# Minibinder design against a DUF1476 domain-containing protein

The target is a DUF1476 domain-containing protein from Phycisphaerae.

Target sequence: MSESGFERREEGFEAKFHAEGDQKFRLEMRRDKLFAQWVSGQLELSGEDAEAYAKTVIRADLQEPGDQDVIAKVQADLAAKGIEISAAELQEELDLCAEDAAAENG

Starting minibinder: SEEEEEETEEEIRELIELLAEVFEVFVRAIRAGEMTKEEAISRIKIVLRLFNKDPRLNRRLEKFLERKINEVT

Predicted structure:
Amino acid sequence: MSESGFERREEGFEAKFHAEGDQKFRLEMRRDKLFAQWVSGQLELSGEDAEAYAKTVIRADLQEPGDQDVIAKVQADLAAKGIEISAAELQEELDLCAEDAAAENG
Amino acid sequence: SEEEEEETEEEIRELIELLAEVFEVFVRAIRAGEMTKEEAISRIKIVLRLFNKDPRLNRRLEKFLERKINEVT
Repeated sequence: MSESGFERREEGFEAKFHAEGDQKFRLEMRRDKLFAQWVSGQLELSGEDAEAYAKTVIRADLQEPGDQDVIAKVQADLAAKGIEISAAELQEELDLCAEDAAAENG
Repeated sequence: SEEEEEETEEEIRELIELLAEVFEVFVRAIRAGEMTKEEAISRIKIVLRLFNKDPRLNRRLEKFLERKINEVT
């Protein structure tokens, strides 16, 4: 009986913390999706195929810490299609995607 | 139409597989004291909403995932 009262009150408080505390995570996920969209264009993917690709990029980022694994995955995917883009160029695009994600939120 | 249905099922299946992996990572983090359950609930909703735009499905999946995360505590 008393548990539901506590849960409702704390849900309101926690929603405020979630908005502030997860900003970094939200921006990183948006960055990764924007990056995957750009890569999909290079791979000539569209529609559902581009969405499926974006999920693989998110999966890779969540499995291992740091941006190095996302860069390596994307570079390998492009190389499999005969497209050579250096890690430095991919990092530059990822950084631009981070800027774009931040600009969407102001 | 049959190919369209298979593609939709595949897309949903891929989303469910991603969410299951995220759930496992986050539950481990909660049990290790590295993430609160409130953070896990917020973050898994962020991942879901990134890929799914159907608000009815989002509402159902969010409630289910929130309940499952609470059950591990």

All structures and binding outcomes here are computed by a model, not measured.

## Round 1: E17Q and F51K

The starting minibinder is the first template. Its E17, on helix 1, grazes target R59, while F51, on helix 2, packs against target A54, K55 and I58. Predicted affinity decreases sharply, with no reliable pose. Placing a charge against a largely nonpolar patch is the likelier cause, though the mutations are not separated.

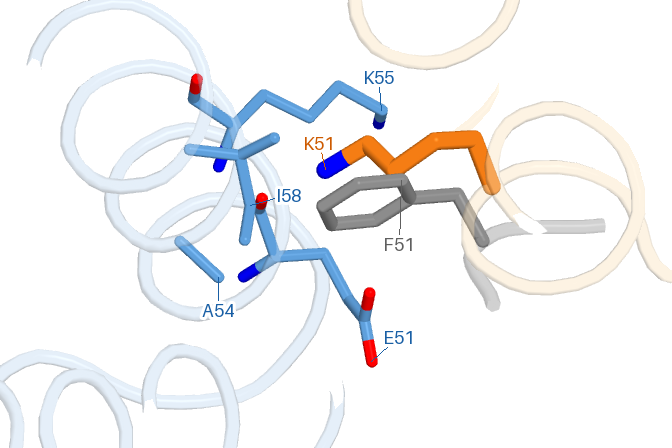
F51K overlaid on the template's pose near target E51, A54, K55 and I58, with the old side chain gray, the new one orange and target residues blue. Dashes in these pictures mark polar contacts in a single prediction; the text counts only contacts that most of the models share.

## Round 2: L50F

Binder L50, on helix 2, rests against target M29, K33 and I58 and makes a backbone hydrogen bond with K33. The calculation strongly disfavors the mutation. No dependable pose emerges, perhaps because a rigid ring cannot fit where leucine does.

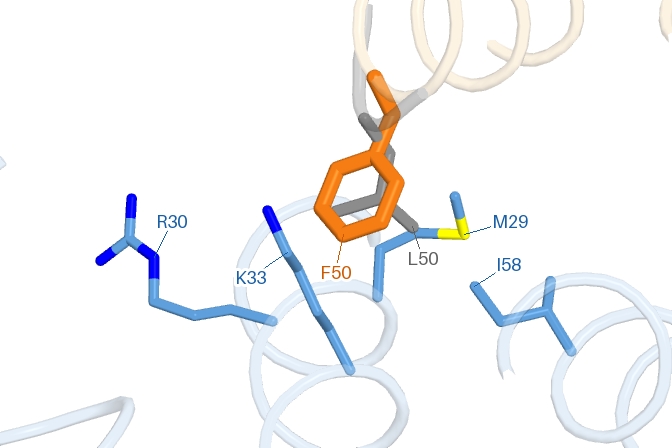
L50F with target M29, R30, K33 and I58.

## Round 3: L15F and F51Y

Binder L15, on helix 1, lies against target K55, beside the patch that F51 covers. The pair is predicted to be deleterious. The pose is too uncertain to show whether the added bulk or the new hydroxyl is responsible.

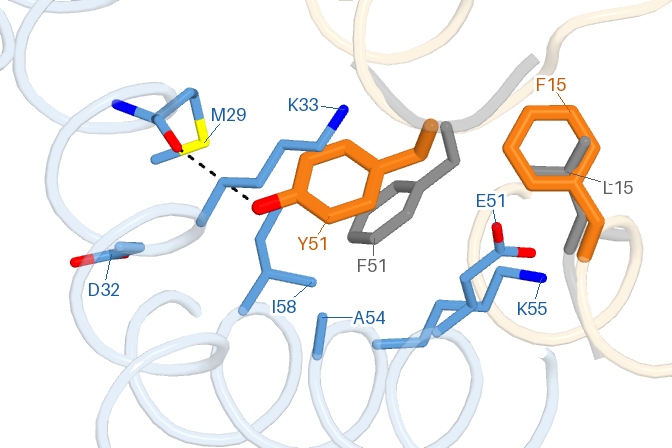
L15F and F51Y with target M29, K33, A54, K55 and I58.

## Round 4: E39H and L50F

Binder E39, on helix 2, only brushes target H18; L50 sits on target M29, K33 and I58. The predicted effect is strongly negative, again without a trustworthy pose. L50F did as much alone, so little can be learned about E39H.

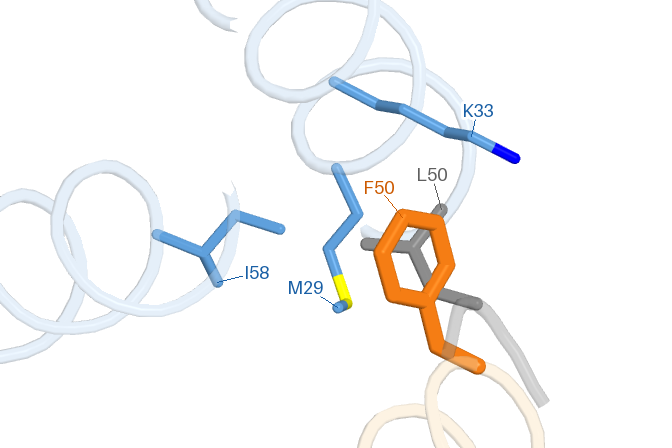
L50F beside target M29, K33 and I58.

## Round 5: E11K and L18F

On binder helix 1, E11 lies near the like-charged target E48, and L18 packs against target K55, I58 and R59. Predicted affinity increases greatly, and this variant becomes the template.

K11 forms a salt bridge with E48, while F18 keeps K55 and I58 but leaves R59. Binder V25 gains target L62 and binder V47 gains target M29, although L50 loses I58. Relieved repulsion and a broader hydrophobic face could both contribute; neither mutation is tested alone.

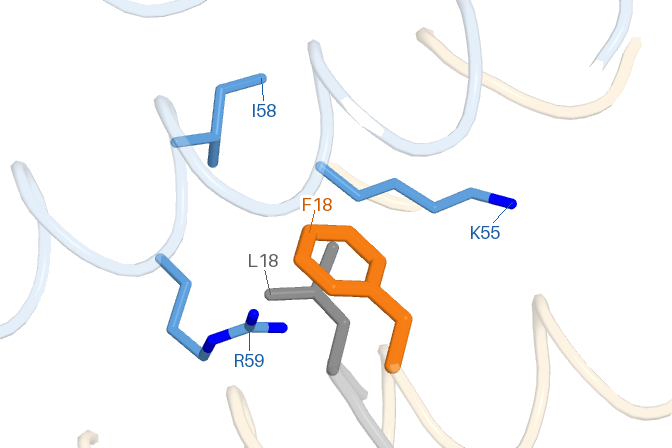
L18F with target K55, I58 and R59.

## Round 6: F51W

Binder F51 still covers target A54, K55 and I58. Tryptophan is predicted to destabilize the complex severely. W51 reaches target K33 but gives up I58, and binder K11, I46 and L50 lose their packing with target E48, M29 and R30, respectively. The larger ring probably prevents both helices from seating closely.

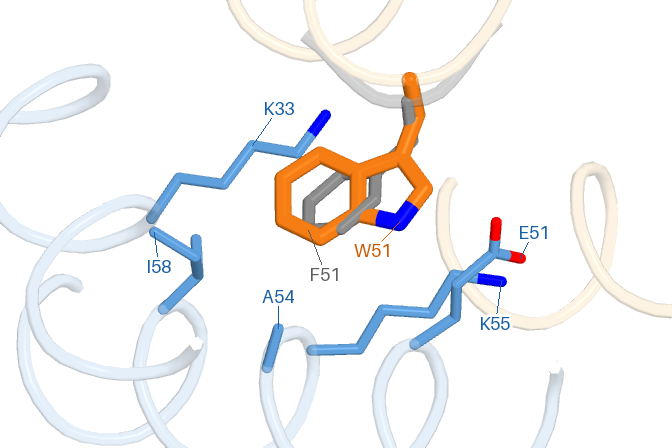
F51W with target K33, E51, A54, K55 and I58.

## Round 7: E21A and R43P

Binder E21, on helix 1, forms a salt bridge with target R59, and R43, on helix 2, leans on target F25. Together the mutations are strongly disfavored by the calculation, and no credible pose results. Alanine removes the charge pairing and proline probably distorts the helix; either could be costly.

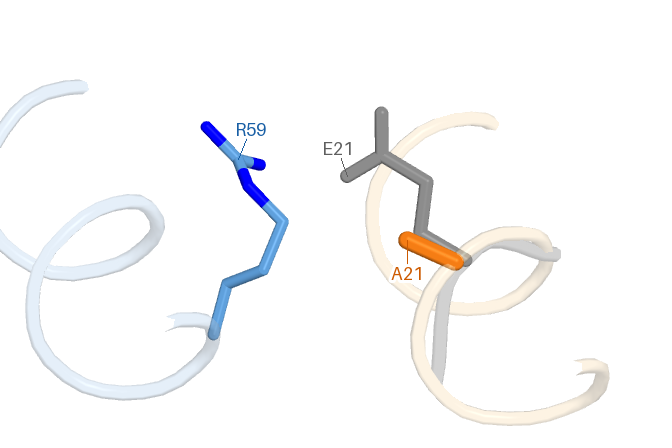
E21A overlaid on the template's pose beside target R59.

## Round 8: E14W and F51Y

Binder E14, on helix 1, makes slight contact with target K55, while F51 occupies the A54, K55 and I58 patch. Predicted affinity falls steeply.

The binder shifts. W14 packs against target E51 and hydrogen bonds to its backbone, and binder E17 pairs with target K55, but Y51 leaves the patch for target K33. Binder E10 also approaches the like-charged target E48. The new peripheral contacts apparently cannot replace the central packing, though either mutation could drive the shift.

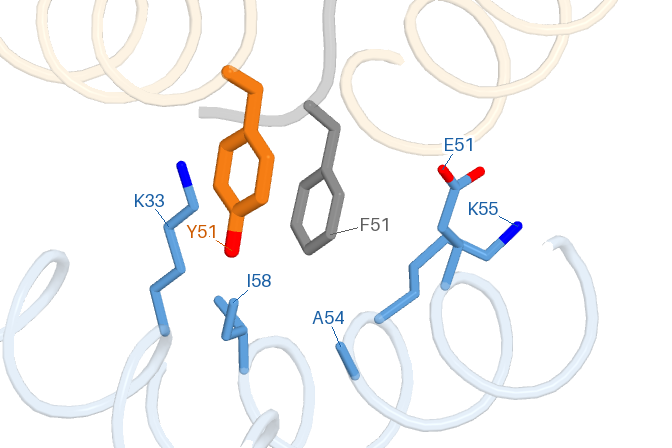
F51Y with target K33, E51, A54, K55 and I58.

## Round 9: E14D

This mutation shortens binder E14, which skims target K55. It is predicted to be neutral, and the template stays. D14 keeps the charge and the marginal contact, suggesting that the exact length of this acid matters little.

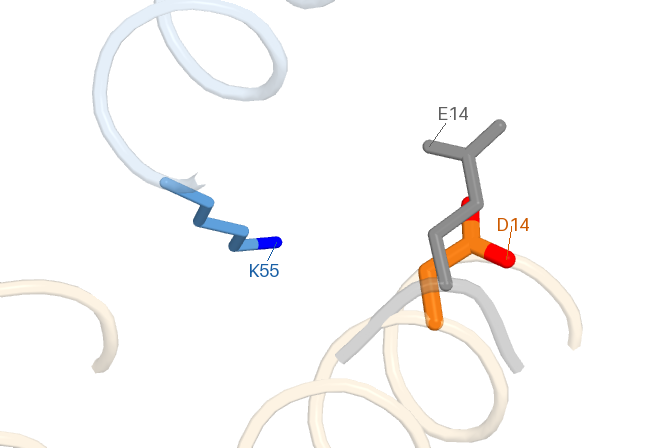
E14D beside target K55.

## Round 10: L50D

Binder L50 now packs against target M29, R30 and K33. The predicted effect of aspartate is strongly negative, and the model finds no reliable pose. Although R30 and K33 are basic, the site seems to need leucine's fit against methionine and their aliphatic stems, which neither aspartate nor phenylalanine supplies.

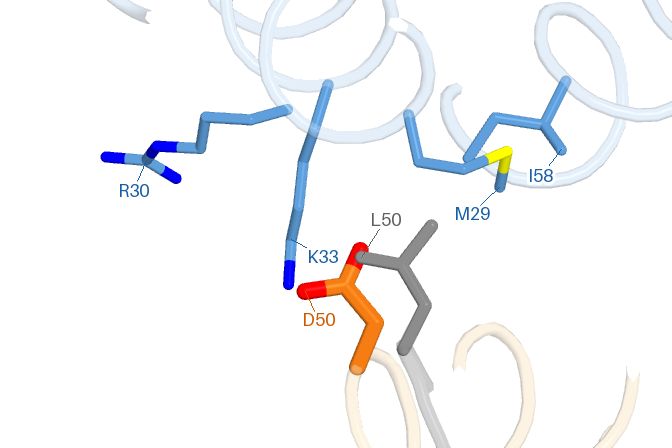
L50D with target M29, R30, K33 and I58.

## Round 11: F26I and V47Y

Binder F26, on helix 1, touches target L62, and V47, on helix 2, packs against target F25 and M29. The pair is predicted to be highly deleterious.

I26 has no lasting target contact, while Y47 extends to target I58 and L62. The pose moves, and binder K11 and L50 lose packing with target E48 and R30, respectively. Tyrosine may wedge the surfaces apart, but the loss of F26 could also matter.

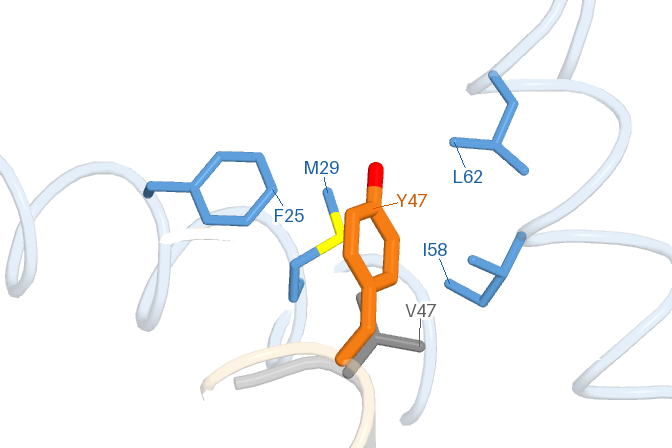
V47Y with target F25, M29, I58 and L62.

## Round 12: V22A and R43K

Binder V22, on helix 1, packs against target L62, and R43 against target F25. Predicted affinity decreases. A22 hardly reaches L62, K43 stays on F25, and binder I46 and V47 both lose target M29. Looser hydrophobic packing is a plausible cause, with each mutation's share unresolved.

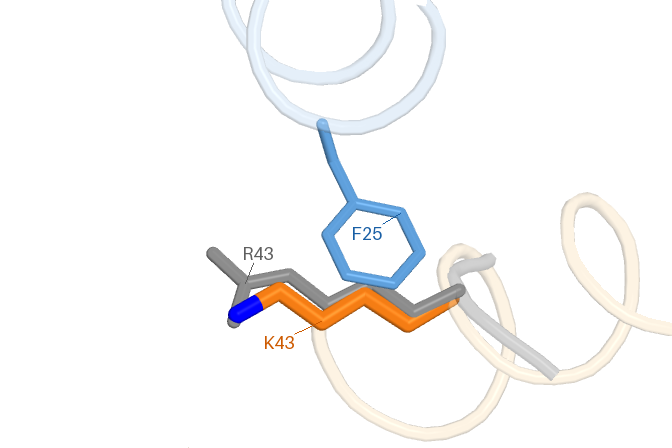
R43K beside target F25.

## Round 13: A29R

Binder A29, on helix 1, has no persistent contact with the target. Arginine is predicted to stabilize the complex and joins the template.

R29 hydrogen bonds to the backbone of target L62 and Q63, and binder R28 gains a hydrogen bond to Q63. These target residues end a helix, where exposed carbonyls suit a long, positively charged donor. That capping interaction likely explains the gain.

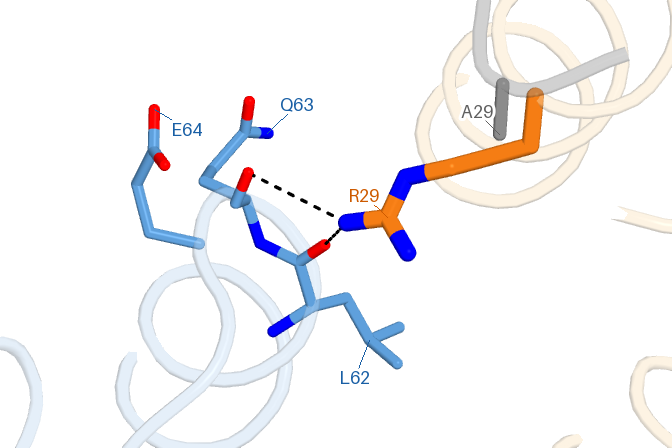
A29R with target L62, Q63 and E64.

## Round 14: R43K

Binder R43, which rests on target F25, is now mutated alone. The calculation disfavors lysine. K43 still contacts F25, while binder I46 loses target M29. Arginine's flat guanidinium group may suit the aromatic ring better, and this mutation could account for the decrease in round 12.

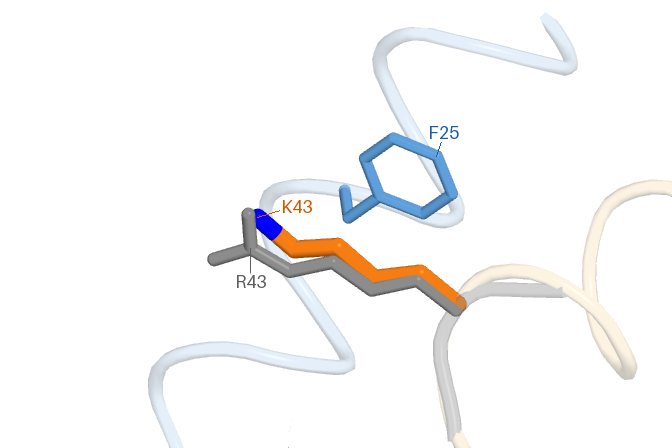
R43K beside target F25, with the template overlaid on the variant's pose.

## Round 15: L15F and V25K

Both helix 1 residues make only light contact: binder L15 with target K55, and V25 with target L62 and Q63. The pair is predicted to destabilize the complex markedly.

F15 remains marginal and K25 packs against L62. Binder F18 gains target R59, but R28 loses its hydrogen bond to target Q63 and F51 loses target E51. Lysine near binder R28 and R29 may unsettle that end, although L15F also appeared in the disfavored pair of round 3.

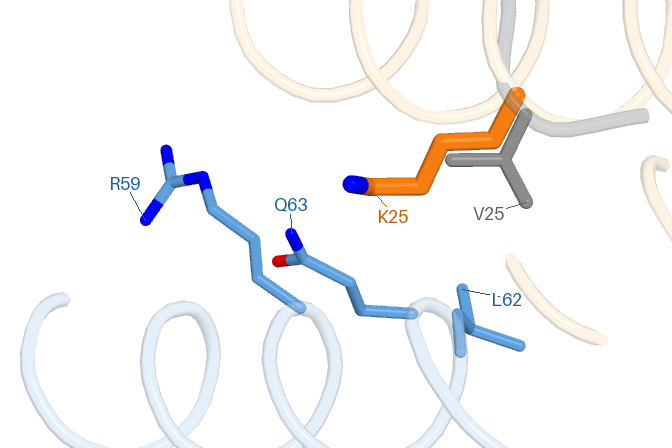
V25K with target R59, L62 and Q63.

## Round 16: F18D and F26M

Binder F18 packs against target K55 and I58, while F26 now only grazes target F25 and L62. The predicted effect is negative.

D18 makes a salt bridge with K55 and a backbone hydrogen bond with target R59, but abandons I58. M26 makes no consistent contact, and binder R28 and R29 lose their bonds to target Q63. The polar gains seem not to repay these losses, which cannot be assigned to one mutation.

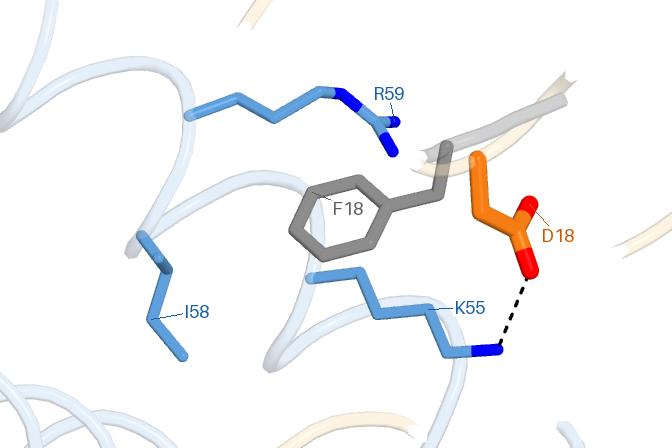
F18D with target K55, I58 and R59.

## Round 17: V25I and S42R

Binder V25 lightly touches target L62 and Q63, and S42, on helix 2, hydrogen bonds to target D22. The combination is predicted to be beneficial and becomes the template.

I25 packs against both L62 and Q63, while R42 lies against target H18 and forms a salt bridge with D22. Better filling and charge pairing may each help. Binder I46 loses target M29 here too, so that loss alone is a weak explanation for round 14.

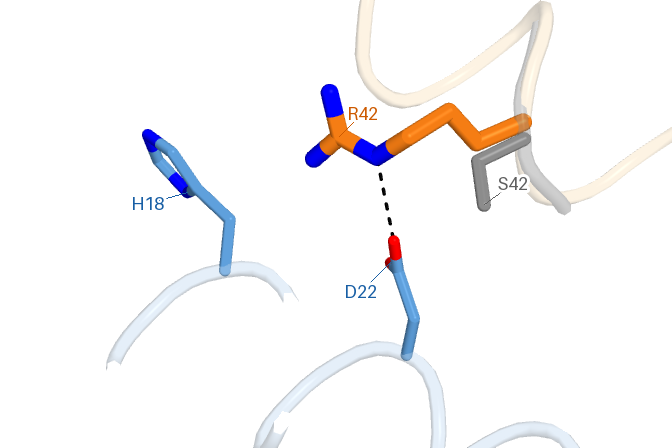
S42R with target H18 and D22.

## Round 18: E9P

Binder E9, near the start of helix 1, has no stable target contact. Predicted affinity is essentially unchanged, and the mutation is not kept. P9 also stays clear of the target, though binder F26 loses target L62. Proline is probably tolerated because a helix's first turn accommodates it.

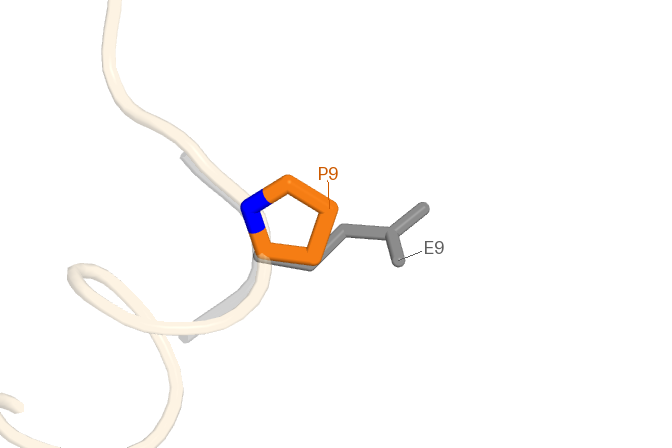
E9P, with no target residue near enough to draw.

## What the predictions favor

The best design comes from round 17 and carries E11K, L18F, V25I, A29R and S42R. Its modelled interface is confident, and its predicted affinity is far above the starting design's.

Final minibinder: SEEEEEETEEKIRELIEFLAEVFEIFVRRIRAGEMTKEEAIRRIKIVLRLFNKDPRLNRRLEKFLERKINEVT

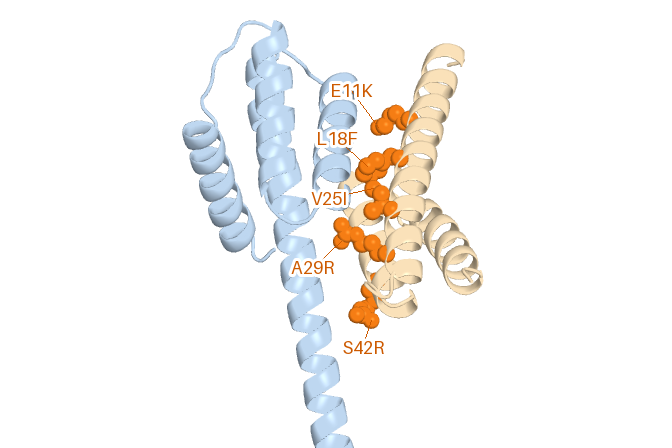
The final complex, with the target pale blue, the binder pale orange and side chains that differ from the start as orange spheres.

The predictions favor a closely fitted hydrophobic center. On binder helix 2, I46 and V47 cover target F25, L50 meets M29, R30 and K33, and F51 covers A54, K55 and I58. Leucine at 50 and phenylalanine at 51 are preferred over every replacement tried. On helix 1, the favored residues are an aromatic F18 against target K55 and I58, and V22, I25 and F26 around target L62.

At the rim, the calculation favors long polar side chains with specific partners: binder E21 with target R59, R29 with the backbone of target L62, R42 with target D22, and R43, rather than lysine, on target F25. K11 removes an acid near target E48, but its salt bridge is not among the final contacts, and binder E14 remains close to that like charge.

The predictions argue against charge or extra bulk at binder 50 and 51. Less certainly, because the mutations were paired, they also disfavor an acid at 18, lysine at 25, proline at 43 and a large ring at 15 or 47.